Side-chain substitutions in a nanobody against arsenate reductase

The target is arsenate reductase from Alphaproteobacteria.

Target sequence: MSDADFPVVIYHNPNCGTSRNVLSMVRSVGYEPKVIEYLQAGWSHEQLRELAGEAGLTLSQLMREKGTPAEELGLLRDGVSEDQILDAMVAHPILVNRPLVVTPLGVKLCRPSEIVFELLERKPESFTKEDGEVVHLTAQP

Starting nanobody, numbered sequentially along the chain: QLQLVESGGGLVQAGGSMRLSCAASRNTFGFIMGWHRQAPGKQRELVAKIFGFVTDYADSVKGRFTISRDNTKNTVYLQMNSLKVEDTAVYYCAAYDKREGRTYWGQGTQVTVSS

Modelled complex:
């Protein structure tokens, strides 16, 4: 039932609740994802351009602001180019928002976490997050 | 709708190196791209695959073969180092599109490793 036929790749931050919920959601429906801890692995320019493009996001839209040096680096001001943001993301991996998930169905920034089910071929009727929030995923007539 | 064309095969001595190319007629991001091989009298086997930026290899080629891609050229490569006679086979490029449930195959390229 193999991940070989339907790969799931998660760019993961284990200190992020949203990222942890996505990992749990994916596992709960029988996938074993490839987990990439991007803060350690880092990013390349090509990787970020491809992932953002496939997700339908600009790098500005993909940028994590809170808890990062985005403001200190001048990345929040008007007129900042996509190339400037890209260079900063490669230098400071924490600037990339999380989790990014890649499957044969597409690429998405899974915030909120339940967006991940749009990338999978299976979903539960509901899922209970770490904080107790229950998400209802199957349409109730 | 997707055409795959392999190139780079030929004759090489054991211990040598060779790079295969698979040119796709369009962007294959989101496809599971792979190299398979079929030796005479044997079944076709997966050698290496790449999805996005994640690669995987058959045990028999780990450490010797590297799959990679150049998205600007819609091309996937197989770098084959430390070649052995048992690597002799026809090598096929494959692209699996889960959305369509289809596998596209190239024509194959012969790799012959002489002792």
């Amino acid at each position: 039932m193999s991940d070989a036929d339907f790969p799931v790749v998660i760019y993961h931050n284990p200190n992020c609740g949203t990222s942890r919920n996505v990992l749990s959601m994916v596992r709960s429906v029988g996938y074993e994802p490839k987990v990439i801890e991007y803060l350690q692995a880092g990013w390349s320019h090509e990787q970020l351009r491809e992932l953002a493009g496939e997700a339908g996001l600009t790098l500005s839209q993909l940028m994590r602001e809170k808890g990062t040096p985005a403001e200190e680096l001048g990345l929040l001001r008007d007129g900042v180019s996509e190339d400037q943001i890209l260079d900063a993301m490669v230098a400071h991996p924490i600037l990339v928002n999380r989790p990014l998930v890649v499957t044969p169905l597409g690429v998405k920034l899974c915030r909120p976490s339940e967006i991940v089910f749009e990338l999978l071929e299976r979903k539960p009727e509901s899922f209970t997050k770490e904080d107790g929030e229950v998400v209802h995923l199957t349409a109730q007539p | 709708q997707l055409q795959l064309v392999e190139s780079g095969g030929g004759l090489v001595q054991a211990g040598g190196s060779m790079r295969l190319s698979c040119a796709a007629s369009r962007n294959t991001f989101g496809f599971i791209m792979g190299w398979h091989r079929q030796a005479p009298g044997k079944q076709r086997e997966l050698v290496a695959k790449i999805f996005g930026f994640v690669t995987d290899y058959a045990d028999s080629v780990k450490g010797r073969f590297t799959i990679s891609r150049d998205n600007t050229k819609n091309t996937v490569y197989l770098q084959m180092n430390s070649l052995k006679v048992e690597d002799t086979a026809v090598y096929y490029c494959a692209a699996y599109d889960k959305r369509e449930g289809r596998t596209y195959w190239g024509q194959g390229t012969q790799v012959t490793v002489s002792s």

Structures and binding changes alike come from a model's prediction of each variant's interface, not from measurement.

The starting nanobody serves as the template for the first mutant, F29Y. Its F29, in the CDR1 loop, rests against target E54 and V107. Computed binding goes down sharply, and the mutant cannot be placed on the target with confidence. Tyrosine adds only a hydroxyl, which suggests that the tip of the ring has little room, or no partner for a polar group.

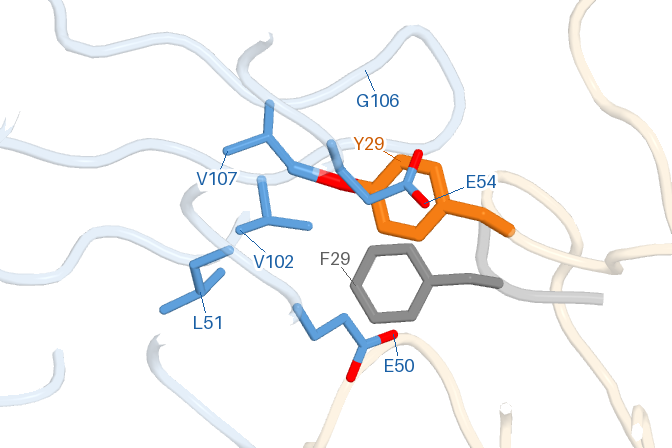
F29Y, with the old side chain in gray, the new one in orange, and target residues including L51, E54 and V107 in blue. Throughout, dashed lines are the polar contacts of just the one model drawn; the text goes by what most predictions agree on, which may be fewer bonds.

F29W replaces the same phenylalanine, beside target E54 and V107, with a larger double ring. This mutant is predicted to bind far more weakly. No reliable complex emerges, but both replacements are bigger than phenylalanine and carry a hydrogen-bond donor, so either size or polarity could be responsible.

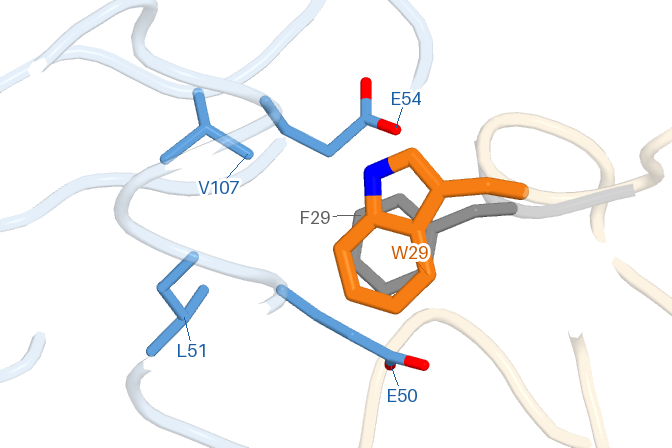
F29W beside target E50, L51, E54 and V107.

R99L alters CDR3, where the arginine lies against target L105 and hydrogen-bonds to the backbone of P104 and L105. The substitution is computed to be strongly unfavorable, leaving the binding mode uncertain. Leucine could offer nonpolar contact, but its side chain cannot donate hydrogen bonds, so the polar hold on this target loop probably matters.

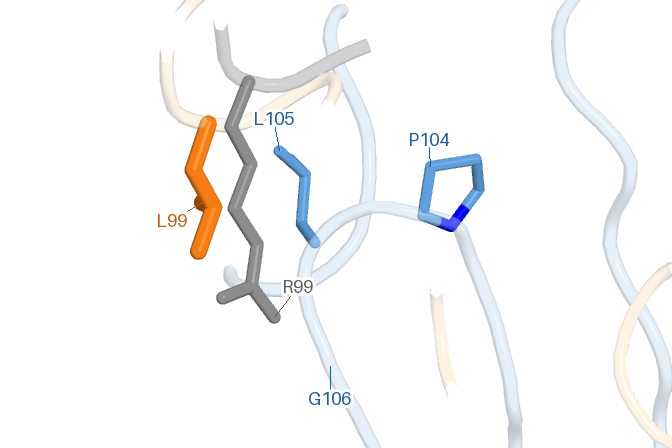
R99L beside target P104, L105 and G106.

F51Y+F53L+R99S changes that arginine together with two aromatic residues in CDR2. F51 sits in a largely nonpolar patch formed by target P7, V9, V102, T103 and P104, while F53 lies along a target helix at Q47, E50 and L51. Computed binding falls steeply, and no dependable arrangement of the two proteins remains. A hydroxyl in the patch, less cover on the helix or a shorter reach to the loop could each contribute.

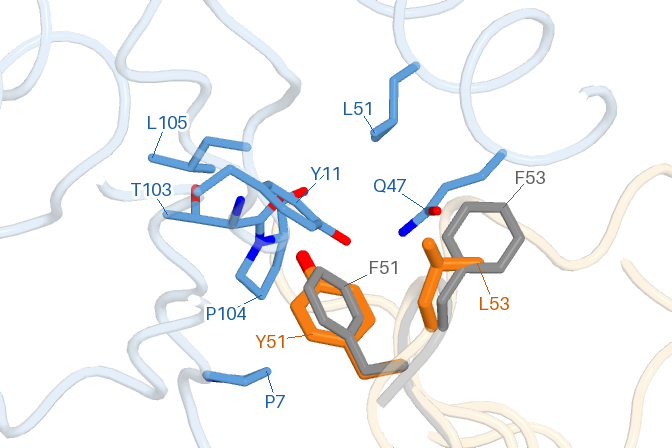
F53L and F51Y superimposed on the template complex, near target P7, Q47, L51 and P104.

F51I exchanges only the ring that spans the target patch from P7 and V9 to V102, T103 and P104. The mutant is predicted to bind much more weakly and has no well-defined position on the target. Since isoleucine is also hydrophobic, the patch seems to need the reach or flat face of phenylalanine as well as its nonpolar character.

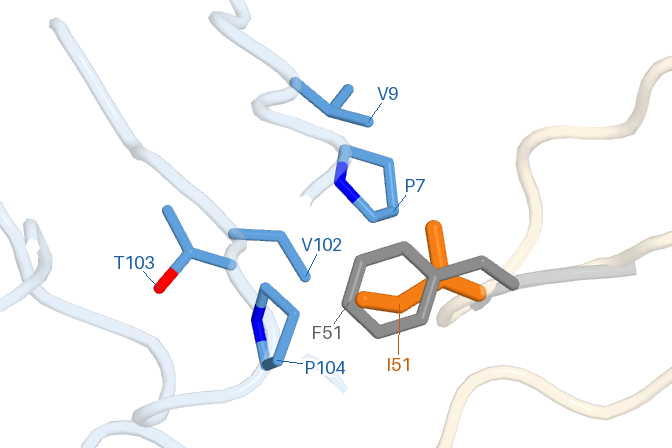
F51I among target P7, V9, V102, T103 and P104.

F29L+F51P+Y96F replaces the ring beside target E54 and V107, the ring in the nonpolar patch, and a CDR3 tyrosine that just grazes target D5. The combination is computed to be highly unfavorable, with no trustworthy complex to inspect. Losing both interface rings is a plausible cause, and proline may also distort CDR2, but the effects cannot be separated.

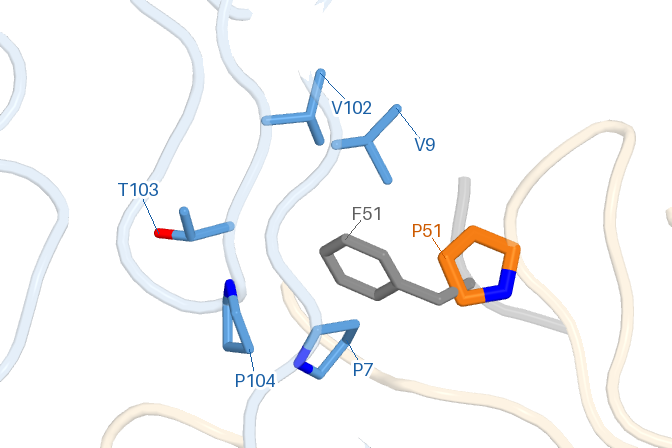
F51P superimposed on the template complex, with target P7, V9, V102, T103 and P104.

G52A, still made on the starting sequence, adds a methyl group to a CDR2 glycine that has no consistent contact with the target. Computed binding goes up, and this mutant becomes the template. A52 makes only light contact with target V102. The methyl may fill a small gap, or it may restrict the backbone between the nanobody's F51 and F53 and help hold their rings in place.

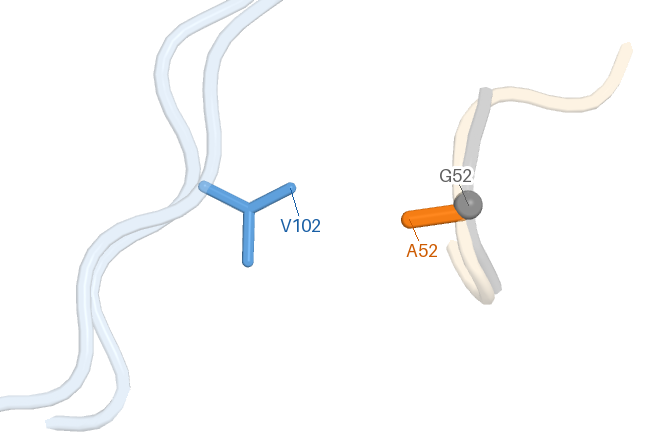
G52A beside target V102.

G30L puts a branched hydrophobic side chain on a CDR1 glycine that only brushes target P104. The mutant is predicted to bind much more tightly and is adopted as the template. L30 settles against target P104 and G106. Nearby, the nanobody's F29 trades target V107 for L51, and its framework residue N71 loses a hydrogen bond to target E50. The gain probably comes from covering loop surface that glycine leaves open, perhaps helped by the new seating of F29.

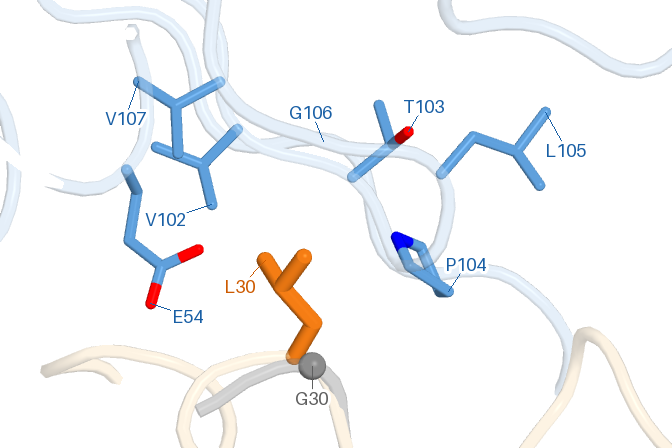
G30L with target E54 and the stretch from V102 to V107.

F31I+Y96S+T103D changes one nanobody residue in CDR1 and two in CDR3, none of which keeps a regular contact with the target in this template. The set is computed to be favorable, and all three substitutions are carried forward. The new residues also make no lasting contact, but the nanobody's K98 gives up a salt bridge to target E121 and now lies against D5, hydrogen-bonding to its backbone. An indirect effect on loop shape is possible, though no single substitution can be credited.

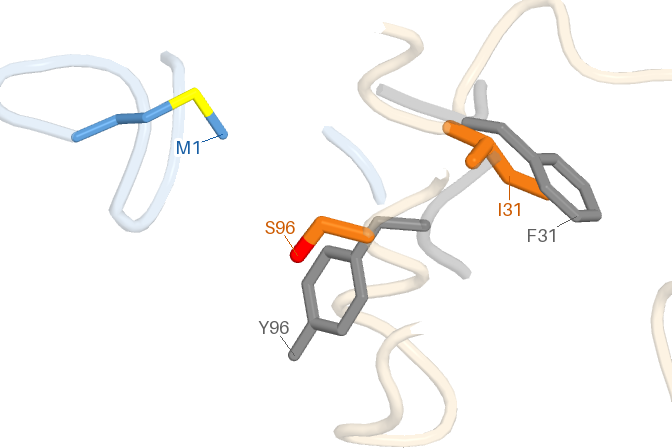
Y96S and F31I, shown with target M1.

T28I+L30G+I31N alters three CDR1 positions, of which only L30 steadily engages the target, at P104 and G106. Computed binding goes down, so the template is kept. G30 scarcely reaches target P104, and I28 and N31 find no stable partners. The nanobody's F29 moves from target E50 and L51 to V102 and V107, while its R69 gains a salt bridge to E50. Loss of the leucine is the likeliest cause, although this mutant does not isolate it.

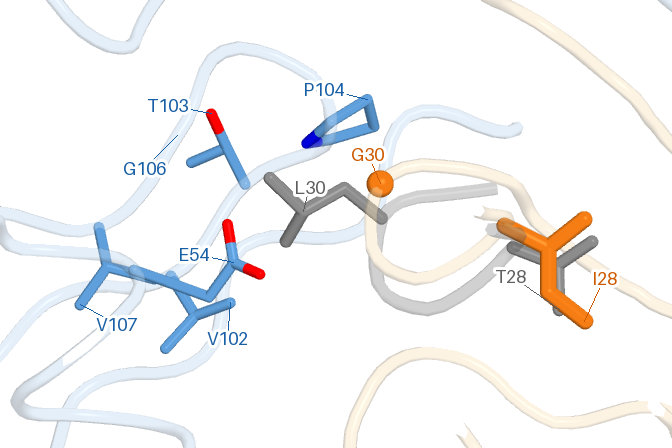
L30G and T28I, with target residues including E54, P104, G106 and V107.

I32T places a smaller, more polar side chain at a CDR1 position that leans on target P7. Computed binding is essentially unchanged, and the template retains isoleucine. T32 keeps only a glancing contact with P7, which suggests that close packing here contributes little.

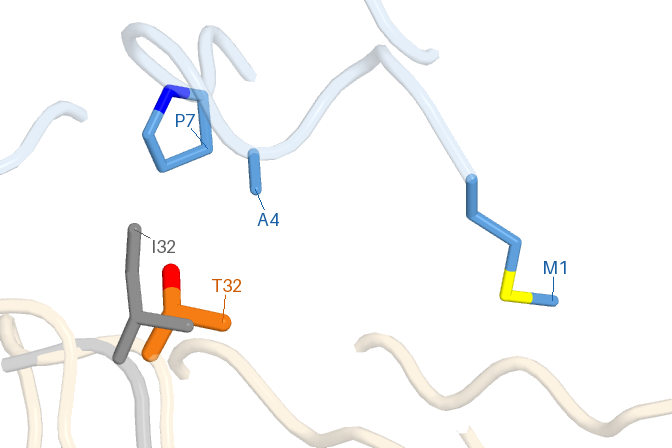
I32T near target M1, A4 and P7.

A52F puts a full aromatic ring where the CDR2 alanine lightly meets target V102. The mutant is predicted to bind more weakly. F52 does reach target Y11, L51 and V102, but the nanobody's F29 and F53 both lose L51, and F53 also loses E46. The new ring appears to gain its contacts at its neighbors' expense, so the site seems to suit a methyl better than either a gap or a ring.

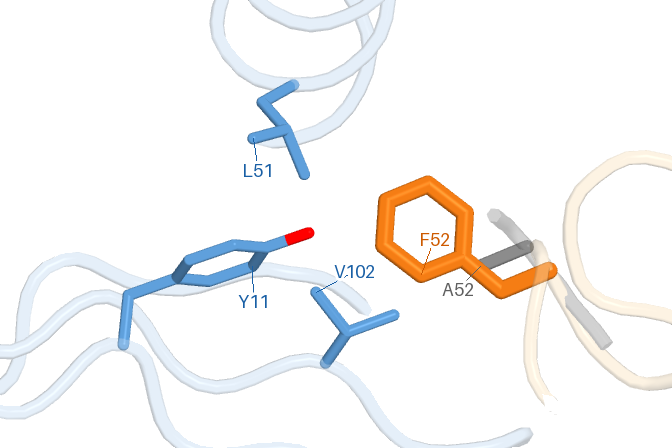
A52F among target Y11, L51 and V102.

F29Y+F51E+R99L involves all three CDR loops. In the template, F29 covers target E50, L51 and E54, F51 occupies the nonpolar patch, and R99 lies against target L105 and bonds to its backbone. Computed binding drops a long way, and the complex can no longer be modelled with confidence. F29Y and R99L are each strongly unfavorable in the predictions for the starting nanobody, and a charged glutamate in the patch probably adds a further penalty.

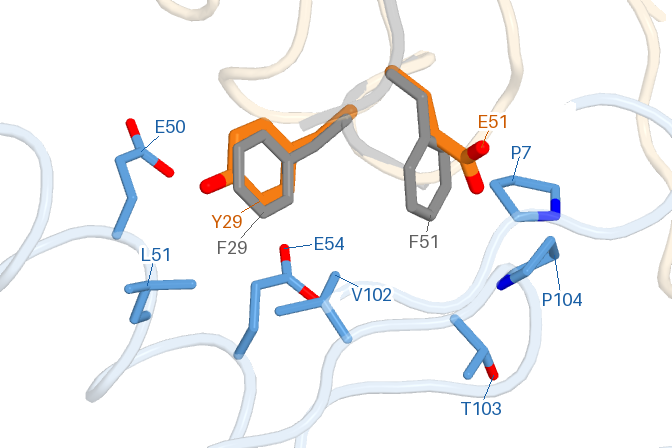
F29Y and F51E superimposed on the template complex, near target P7, L51, E54, V102 and P104.

N27P+I32M+F53R changes a CDR1 asparagine that skims target E54, the isoleucine on target P7, and the CDR2 ring lying across target E46, Q47, E50 and L51. Together they are computed to be unfavorable. P27 has no persistent contact, and M32 still rests on P7. R53 forms salt bridges to target E46 and E50 and touches Q47, but neither it nor F29 now covers L51. Exposed salt bridges compete with water and may not repay the lost hydrophobic contact, although the other two substitutions could share the blame.

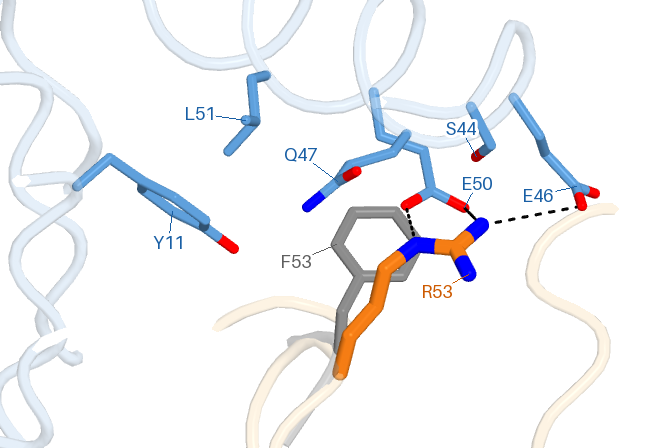
F53R with target residues including E46, Q47, E50 and L51.

L30F enlarges the CDR1 side chain that sits on target P104 and G106. This mutant is predicted to bind far more weakly. F30 lies instead against target E54, V102 and V107, while the nanobody's F29 loses L51 and E54 and its F51 loses V9. New contacts appear between I32 and target P104 and, as a salt bridge, between R99 and target E54, but apparently do not compensate. The ring seems to intrude on the space F29 uses, whereas leucine fits alongside it.

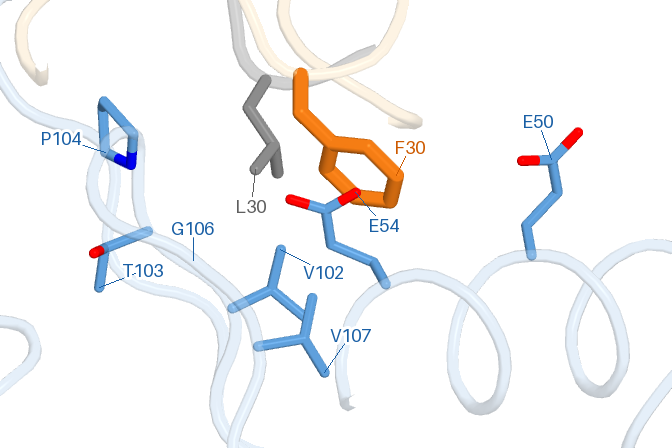
L30F with target residues including E54, V102, P104, G106 and V107.

L30G, on its own, removes the side chain covering target P104 and G106. Computed binding goes down, and the template stands. G30 makes only marginal contact with P104, and the nanobody's F29 comes away from target E50 and L51. Removing the leucine is thus enough to lower predicted binding without T28I or I31N, probably because it both covers the target loop and helps position F29 on the helix.

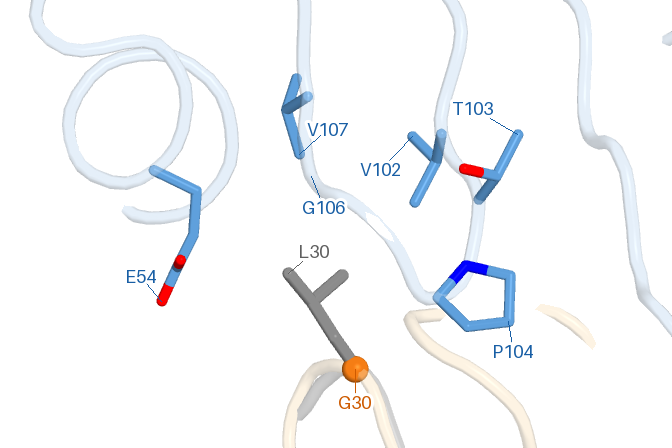
L30G beside target E54, V102, T103, P104, G106 and V107.

The best design carries G30L+F31I+G52A+Y96S+T103D. It is predicted to bind much more tightly than the starting nanobody, and its interface is modelled with confidence.

Final sequence: QLQLVESGGGLVQAGGSMRLSCAASRNTFLIIMGWHRQAPGKQRELVAKIFAFVTDYADSVKGRFTISRDNTKNTVYLQMNSLKVEDTAVYYCAASDKREGRDYWGQGTQVTVSS

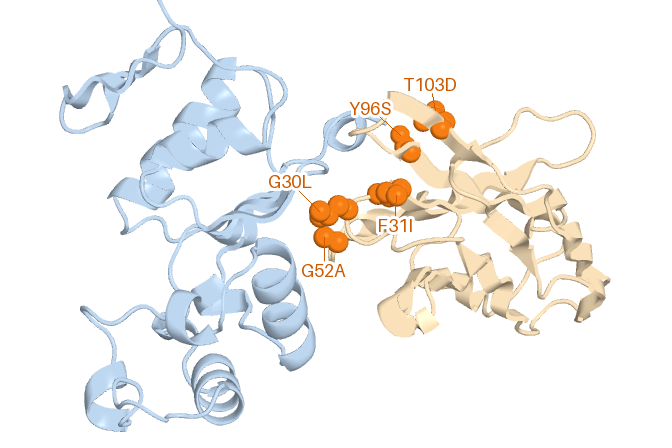
The whole final complex, with the target in pale blue, the nanobody in pale orange, and side chains that differ from the start as orange spheres.

The predictions favor a binder that meets this target with three phenylalanines. F51 fills the patch of target P7, V9, V102, T103 and P104, while F29 and F53 share target L51 and lie along the acidic helix around it. Tyrosine or tryptophan at binder position 29 and isoleucine at 51 are strongly disfavored. The case for phenylalanine at 53 is less direct, because it is replaced only in combinations.

Beside these rings, the predictions reward a close match in size: leucine at binder position 30 to cover target P104 and G106, and alanine at 52 next to target V102. At both positions glycine appears to supply too little, and phenylalanine appears to crowd its neighbors. In CDR3, arginine at 99 is favored over leucine, probably for its hydrogen bond to the backbone of target L105.

Around this core, the binder's K98 bonds to the backbone of target D5, N71 again bonds to target E50, and V54 rests on target V9 and K34, though none of the three is tested by substitution. Binder position 32 accepts isoleucine or threonine, and I31, S96 and D103 are favored as a group. The changes to avoid, by these predictions, are those that weaken the hold on the target loop from P104 to G106, or that add new contacts while pulling the existing rings off target L51.